User: The target is a DUF4279 domain-containing protein from Amycolatopsis: MGEIDYRTQGSWAKVSLRVPLGALSLEQVERIVGRPTDLDGRGRPSDHWWIVDFYGKEGESLERQLDLLAEMICTYREGLIEVGRQADGINVFIGWEPRRGQDSVGFDANLISSLAEIGGRIILDIMTDDCDHDCESIS

The starting nanobody, numbered sequentially along its chain, is: EVQLVESGGGLVQAGGSLRLSCAASGSDFDPDFMGWYRQAPGKQRVVVASIYDDGVTYYSNSVKGRFTISRDNAKNTVYLQMNSLKPEDTAVYYCWLRTFDLEQYWGQGTQVTVSS

Computed backbone of the complex, before any changes:
């Protein structure tokens, strides 16, 4: 696999649903939700979080990952509502490198309603390209 | 509390290479995002490169193709291999880390100086 060339690739995104375990054990959260945690970057269950990652090997688009998130919430609705009550919330983490110049993301009403129901919040982590040394002044 | 220990900075001739390292230590943290910022004299601190715990990377356009970020999750250590250095890369380089619960930690910075 070759290196990614930002100038030719457009945007990428990583969507992850994250539940802090808090006073609950991982086993307790897995039983309440009905789904095992995904593994962390060390290839093992996180010590402090129950996680679902929506970014696959093929680099699914942000929109596709949001669709997968909505489908997952629908599938595990009762468990996610319950764990949302017991934990200090549910985080939807979105790491996003927008296309240069202008890009956009939309959240439809179904996803917004689903997040509100489970007590989810969105954390949007945007990577931008900054001008280091060669910016021209406008004067 | 998380502590970041940087190493590898210094003085180098243009065209040369340096490798920065940053090890994170502490109790009860889950590092999500690690990376490097830099601050040239009189300028704002800006991102250089960053890496998620699953290996997804970002590079600023000014360093793409010359710098490589990598990460050893078992050691909570991030590396920046800097090749083909230019005088414009002269800056204080800061390691940073963000945890899953959005706490951010910064290193003290290490000076990189590239002479012409």
């Amino acid at each position: 696999m070759g290196e990614i060339d930002y100038r030719t690739q457009g945007s990428w995104a990583k969507v992850s649903l994250r539940v802090p375990l808090g006073a609950l054990s991982l086993e307790q959260v897995e039983r309440i939700v009905g789904r095992p945690t995904d593994l962390d970057g060390r290839g093992r269950p996180s010590d402090h979080w129950w996680i679902v990652d929506f970014y696959g090997k093929e680099g699914e688009s942000l929109e596709r990952q949001l669709d997968l998130l909505a489908e997952m919430i629908c599938t595990y609705r009762e468990g996610l509502i319950e764990v949302g009550r017991q934990a200090d919330g549910i985080n939807v983490f979105i790491g996003w490198e927008p296309r240069r110049g202008q890009d956009s993301v939309g959240f439809d009403a179904n996803l917004i309603s689903s997040l509100a129901e489970i007590g989810g919040r969105i954390i949007l982590d945007i990577m931008t390209d900054d001008c280091d040394h060669d910016c021209e002044s406008i004067s | 509390e998380v502590q970041l220990v940087e190493s590898g900075g210094g003085l180098v001739q243009a065209g040369g290479s340096l490798r920065l390292s940053c090890a994170a230590s502490g109790s009860d943290f889950d590092p999500d995002f690690m990376g490097w910022y830099r601050q040239a004299p009189g300028k704002q601190r800006v991102v250089v490169a960053s890496i998620y715990d699953d290996g997804v990377t970002y590079y600023s356009n000014s360093v793409k193709g010359r710098f490589t970020i990598s990460r050893d999750n078992a050691k909570n250590t991030v590396y920046l291999q800097m090749n083909s250095l230019k005088p414009e890369d002269t800056a204080v380089y800061y390691c940073w880390l963000r945890t899953f619960d959005l706490e951010q930690y910064w290193g003290q910075g290490t000076q990189v100086t590239v002479s012409s």

Reply: All structures and binding outcomes here are computed predictions, with no measurements behind them.

User: What do V56F and T57F do? Binder Val56 rests against target Trp12 and Tyr55, while Thr57 only grazes target Tyr6 and Trp12.

Reply: The pair is predicted to strengthen binding, so this variant becomes the reference for further substitutions. The pose shifts: Phe56 adds packing against target Lys14, and the Phe57 backbone hydrogen-bonds to target Trp12, although binder Asp53 loses its salt bridge to that lysine. The ring at 56 may cover this aromatic patch more fully, but the two substitutions cannot be separated here.

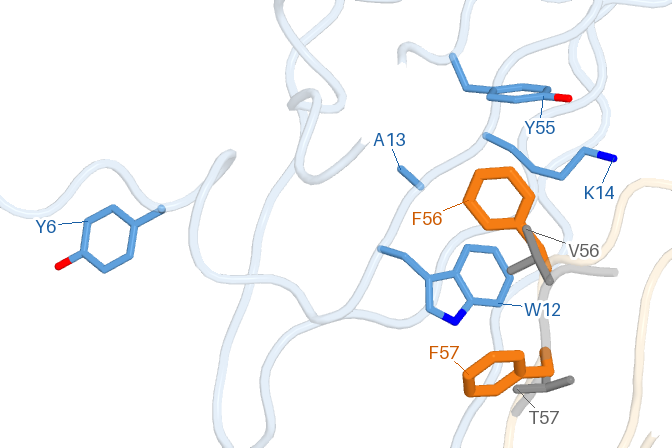
V56F and T57F near target Tyr6, Trp12, Lys14 and Tyr55, with old side chains gray, new ones orange and target residues blue. Only one of the repeated predictions is pictured each time, with dashes for its possible hydrogen bonds; the text goes by what most predictions agree on, which may be fewer bonds.

User: What about F56I with F100L? Binder Phe56 touches target Trp12, Lys14 and Tyr55, and Phe100 lies against target Arg18, Trp49 and Ile51.

Reply: The calculation disfavors this variant, and the reference stays. In a shifted pose, Ile56 loses target Trp12, and Leu100 keeps only target Trp49. Both remain hydrophobic, so the missing ingredient is probably the broad face of a ring.

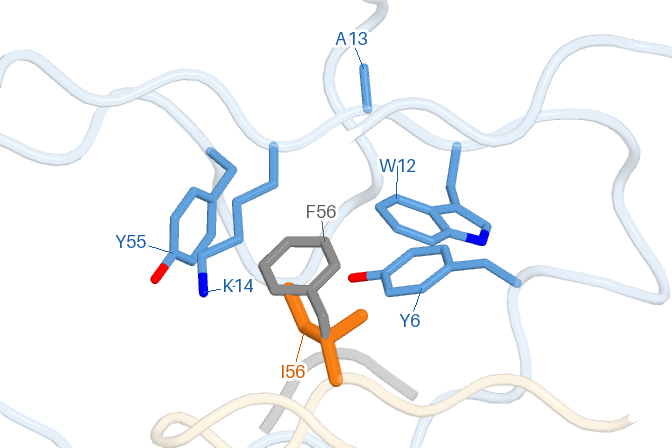
F56I beside target Trp12, Lys14 and Tyr55.

User: And D53S with F56V? Binder Asp53 hydrogen-bonds to the backbone of target Gly41, and Phe56 covers the target's Trp12 patch.

Reply: This is predicted to weaken binding and is not kept. Ser53 hardly reaches the glycine. Val56 retains the ring's three partners, but binder Phe57 loses its backbone bond to target Trp12, suggesting that the smaller side chains support CDR2 less well.

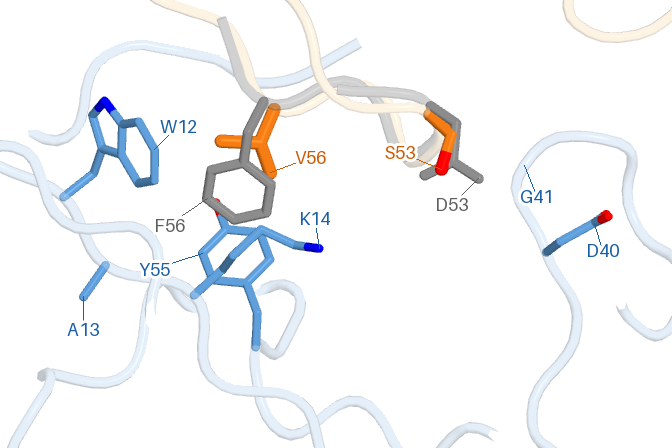
F56V and D53S with target Trp12, Lys14, Gly41 and Tyr55.

User: How do D30S and Y52W fare? Binder Asp30 contacts target His48 and Trp49. Binder Tyr52 sits among target Trp12, Lys14, Phe93 and Met127 and hydrogen-bonds to target Asp125.

Reply: They are predicted to destabilize the complex greatly, leaving the reference unchanged. Ser30 loses a hydrogen bond to target His48 and most of its packing. Trp52 gives up target Phe93 and Asp125, plausibly because it is bulkier and lacks tyrosine's hydroxyl.

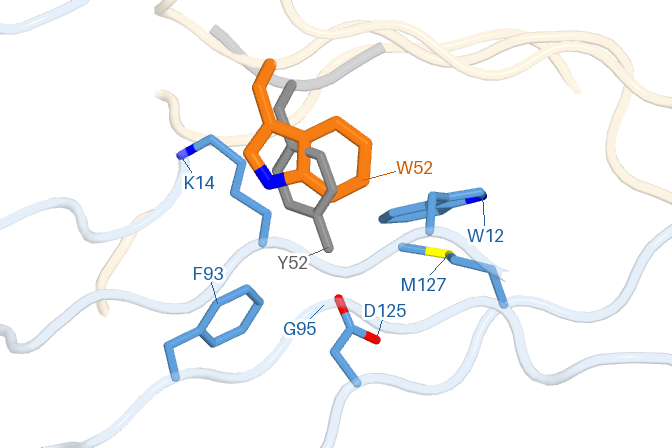
Y52W among target Trp12, Lys14, Phe93, Asp125 and Met127.

User: What happens with F33L and Q104E? Binder Phe33 touches target Met127, while binder Gln104 has no consistent partner on the target.

Reply: The calculation favors this variant, which becomes the reference. Leu33 still meets the methionine, and Glu104 makes no lasting target contact. The contacts do not explain the gain.

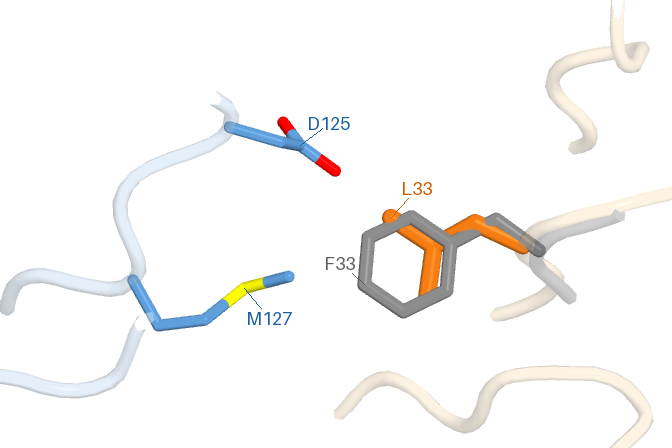
F33L near target Asp125 and Met127.

User: What about F57T and Y58F? Binder Phe57 leans on target Arg7, its backbone bonded to target Trp12. Binder Tyr58 touches target Glu97, Met127 and Thr128 and hydrogen-bonds to the target backbone at Thr128 and Asp129.

Reply: Together they are predicted to stabilize the complex, and both carry forward into the reference. Thr57 keeps the tryptophan bond and pairs backbone to backbone with target Arg7. Phe58 loses its hydroxyl bonds but extends its packing to target Asp129, which gains a hydrogen bond from binder Ser60. Threonine's preference for an extended backbone may help the pairing, and the hydroxyl at 58 seems dispensable.

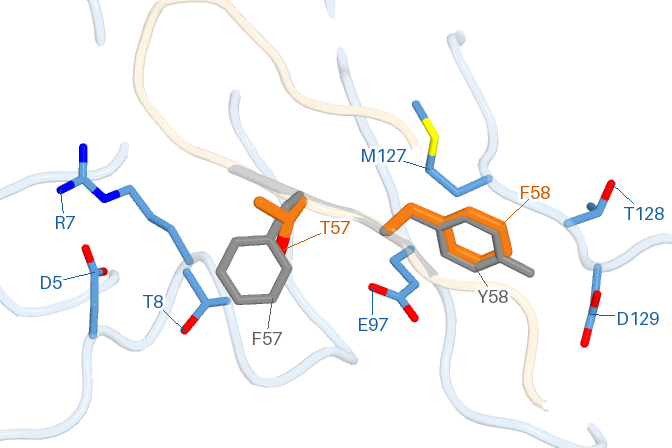
Y58F and F57T with target Arg7, Glu97, Met127, Thr128 and Asp129.

User: And D32I with D53R? Binder Asp32 forms a salt bridge with target Arg18, and binder Asp53 rests on target Gly41.

Reply: The variant is strongly disfavored by the calculation and is dropped. No reliable pose emerges, so its contacts are unknown. Removing two negative charges and adding a positive one probably suits the area around target Lys14 and Arg18 poorly.

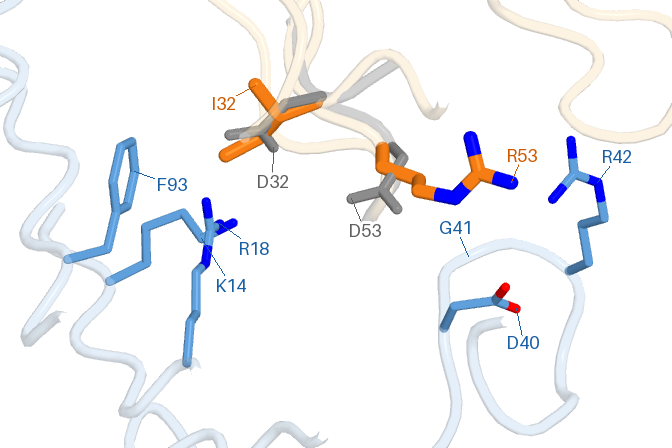
D53R and D32I, overlaid on the reference pose, near target Lys14, Arg18, Gly41 and Arg42.

User: What do D30S and F56V do together? Binder Asp30 contacts target His48 and Trp49, and Phe56 now spans target Tyr6, Arg7, Trp12, Lys14 and Tyr55.

Reply: They are predicted to weaken binding sharply, so the reference holds. Ser30 only brushes its partners, Val56 reaches just target Trp12 and Tyr55, and binder Asp54 and Thr57 lose their backbone bonds to target Arg7. The ring may help hold that stretch of the target against CDR2.

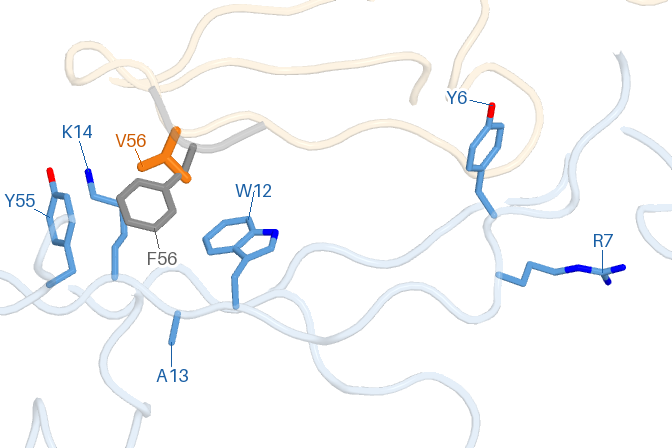
F56V beside target Tyr6, Arg7, Trp12, Lys14 and Tyr55.

User: How about Y52E and D101Y? Binder Tyr52 lies between target Trp12, Lys14, Phe93 and Met127, while Asp101 skims target Trp49.

Reply: The calculation heavily disfavors them, and neither is kept. The binder shifts, with Glu52 forming salt bridges to target Lys14 and Arg18 and Tyr101 finding no steady partner. Binder Asp32 loses its own bridge to that arginine. The new charge pairs apparently cannot replace the tyrosine's packing and hydrogen bond.

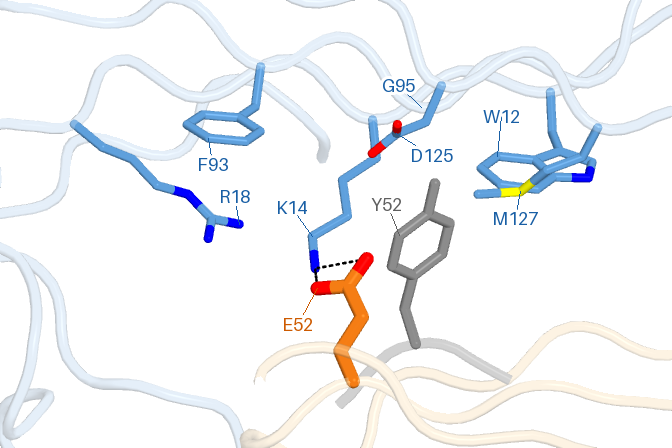
Y52E with target Trp12, Lys14, Arg18, Phe93 and Asp125.

User: And Y52N with F56V? Both binder rings touch target Trp12 and Lys14, among other partners.

Reply: A large destabilization of the complex is predicted, and the reference stands. The pose is too uncertain to assign contacts. Losing two neighboring rings likely removes much of the interface's nonpolar core.

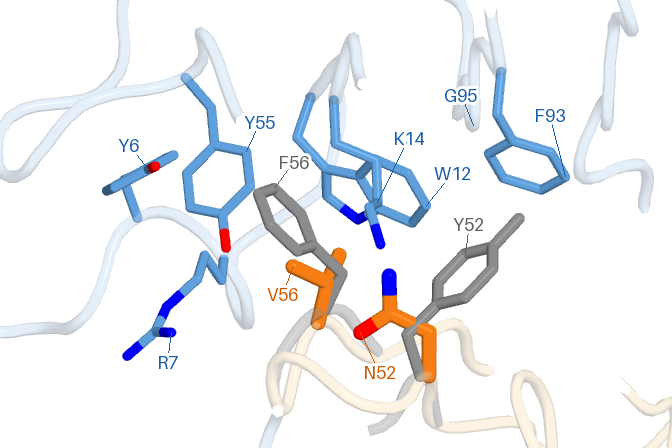
F56V and Y52N, placed on the reference pose, near target Trp12, Lys14, Tyr55 and Phe93.

User: What if those same rings, flanking target Trp12 and Lys14, are changed by Y52W and F56I?

Reply: Binding is predicted to weaken greatly, so the variant is set aside. Trp52 loses target Trp12 and the bond to target Asp125, and Ile56 touches only target Tyr55. Binder Asp53 regains a salt bridge to target Lys14, but two backbone bonds to target Arg7 disappear. Shape seems to matter here beyond hydrophobicity alone.

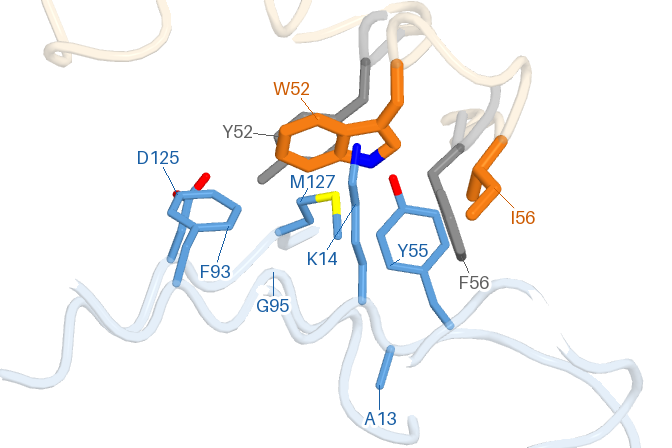
Y52W and F56I among target Lys14, Tyr55, Phe93, Asp125 and Met127.

User: What about D30N and Y52V? Besides their packing, binder Asp30 and Tyr52 hydrogen-bond to target His48 and Asp125, respectively.

Reply: This pair is strongly disfavored by the calculation and does not carry forward. There is no trustworthy pose to inspect. Valine has neither tyrosine's reach nor its hydroxyl, which is a plausible cause, though the lost charge at 30 may contribute.

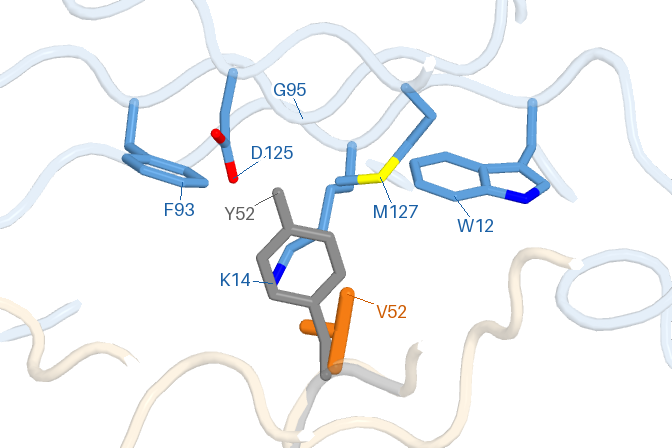
Y52V, superimposed on the reference pose, with target Trp12, Phe93, Asp125 and Met127.

User: How do F56I and F58R fare? Binder Phe56 covers the target's Trp12 patch, and Phe58 lies along target Glu97, Met127, Thr128 and Asp129.

Reply: They are predicted to destabilize the complex severely, and the reference remains. Ile56 loses target Tyr6 and Arg7, while Arg58 contacts only target Trp12 and Met127. Despite the acidic residues nearby, the arginine forms no salt bridge, so it appears to sacrifice packing for little return.

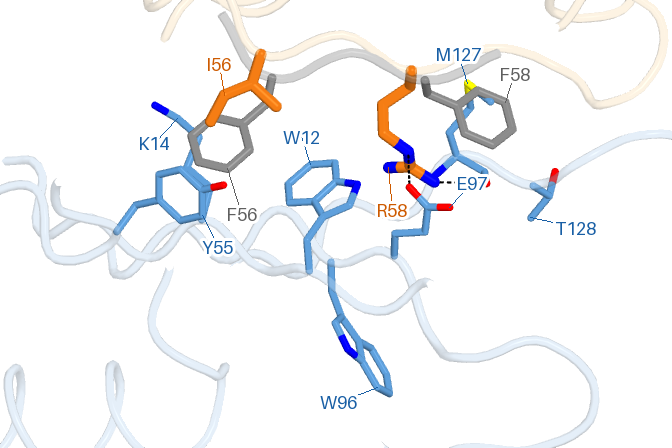
F58R and F56I near target Trp12, Lys14, Tyr55, Glu97 and Met127.

User: And L33G with F58L? Binder Leu33 and Phe58 share target Met127, and the ring also reaches target Glu97, Thr128 and Asp129.

Reply: The calculation disfavors this by a wide margin, so both are discarded. Gly33 has no lasting contact, and Leu58 settles against target Trp12 and Met127 in a shifted pose. Binder Tyr52 also parts from that tryptophan. Shrinking two side chains around the methionine probably lets the binder slip.

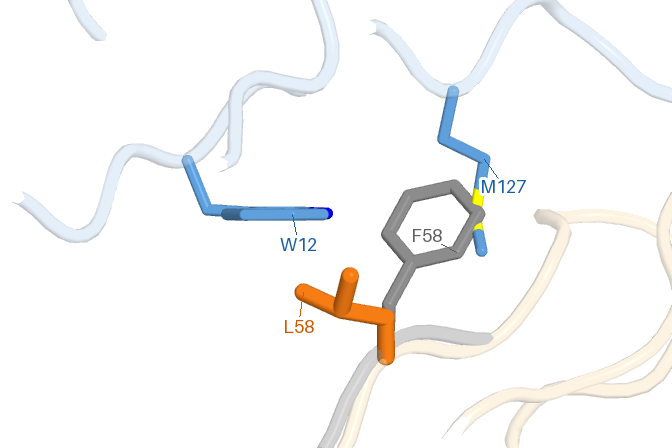
F58L by target Trp12 and Met127, with the reference binder overlaid on the new pose.

User: What do Y52N and F58Y do? Binder Tyr52 occupies the site by target Phe93 and Asp125, and Phe58 lines target Glu97 and Met127 through Asp129.

Reply: They are predicted to weaken binding substantially and are not adopted. The pose moves, leaving Asn52 with only a glancing contact to target Lys14. Tyr58 hydrogen-bonds to the backbone of target Thr128. Since earlier references accommodate tyrosine at 58, the loss of the ring at 52 is the likelier cause.

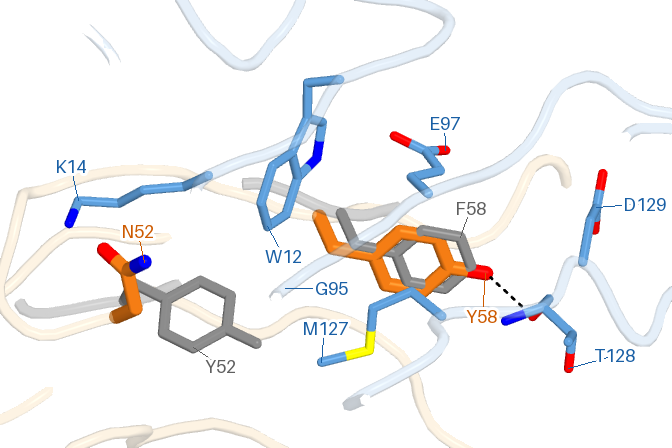
F58Y and Y52N with target Trp12, Lys14, Glu97, Met127 and Thr128.

User: What about D32Y and F58N? Binder Asp32 pairs with target Arg18, and Phe58 rests on target Glu97 and Met127 through Asp129.

Reply: This variant is strongly disfavored by the calculation, and the reference is retained. In an altered pose, Tyr32 meets target Phe93, while Asn58 hydrogen-bonds to target Trp12 and touches target Met127. Binder Asp53 takes over the arginine, but binder Asp30 loses its bond to target His48 and its packing on target Trp49. The rearrangement seems to cost CDR1 its hold.

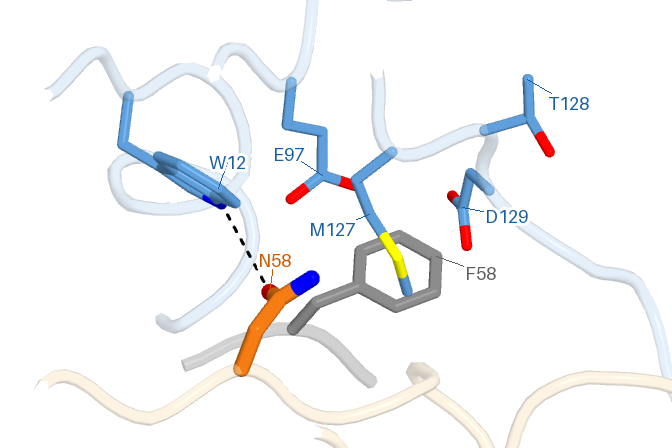
F58N beside target Trp12, Glu97, Met127, Thr128 and Asp129.

User: Which design comes out best overall?

Reply: It is the reference carrying F33L, V56F, Y58F and Q104E, with position 57 back to threonine. The calculation favors it greatly over the start, and its interface is predicted with confidence.

Its sequence is: EVQLVESGGGLVQAGGSLRLSCAASGSDFDPDLMGWYRQAPGKQRVVVASIYDDGFTFYSNSVKGRFTISRDNAKNTVYLQMNSLKPEDTAVYYCWLRTFDLEEYWGQGTQVTVSS

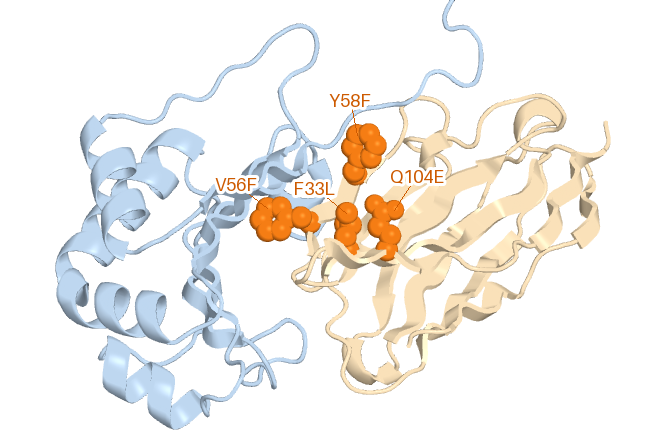
The whole final complex, with the target pale blue, the binder pale orange and side chains that differ from the start as orange spheres.

User: What does this target want from a binder?

Reply: The predictions favor three aromatic side chains in CDR2. Binder Tyr52 combines packing among target Trp12, Lys14, Phe93 and Met127 with a hydrogen bond to target Asp125. Binder Phe56 covers the patch around target Trp12 and Tyr55, and binder Phe58 lines the target's Met127 loop. Between the two phenylalanines, Thr57 supplies backbone hydrogen bonds.

Around this core, the favored design keeps binder Asp30 against target His48, and binder Asp32 and Asp54 paired with target Arg18 and Lys14. It also has hydrophobic Leu33 on target Met127 and Phe100 on target Trp49 and Ile51. Because the substitutions come in pairs, these individual roles are inferences.

The predictions argue against replacing binder Tyr52, even with tryptophan, trading the rings at 56 or 58 for nonaromatic side chains, or removing the acidic residues at 30 and 32. They favor keeping the aromatic packing intact over gaining new salt bridges at its expense.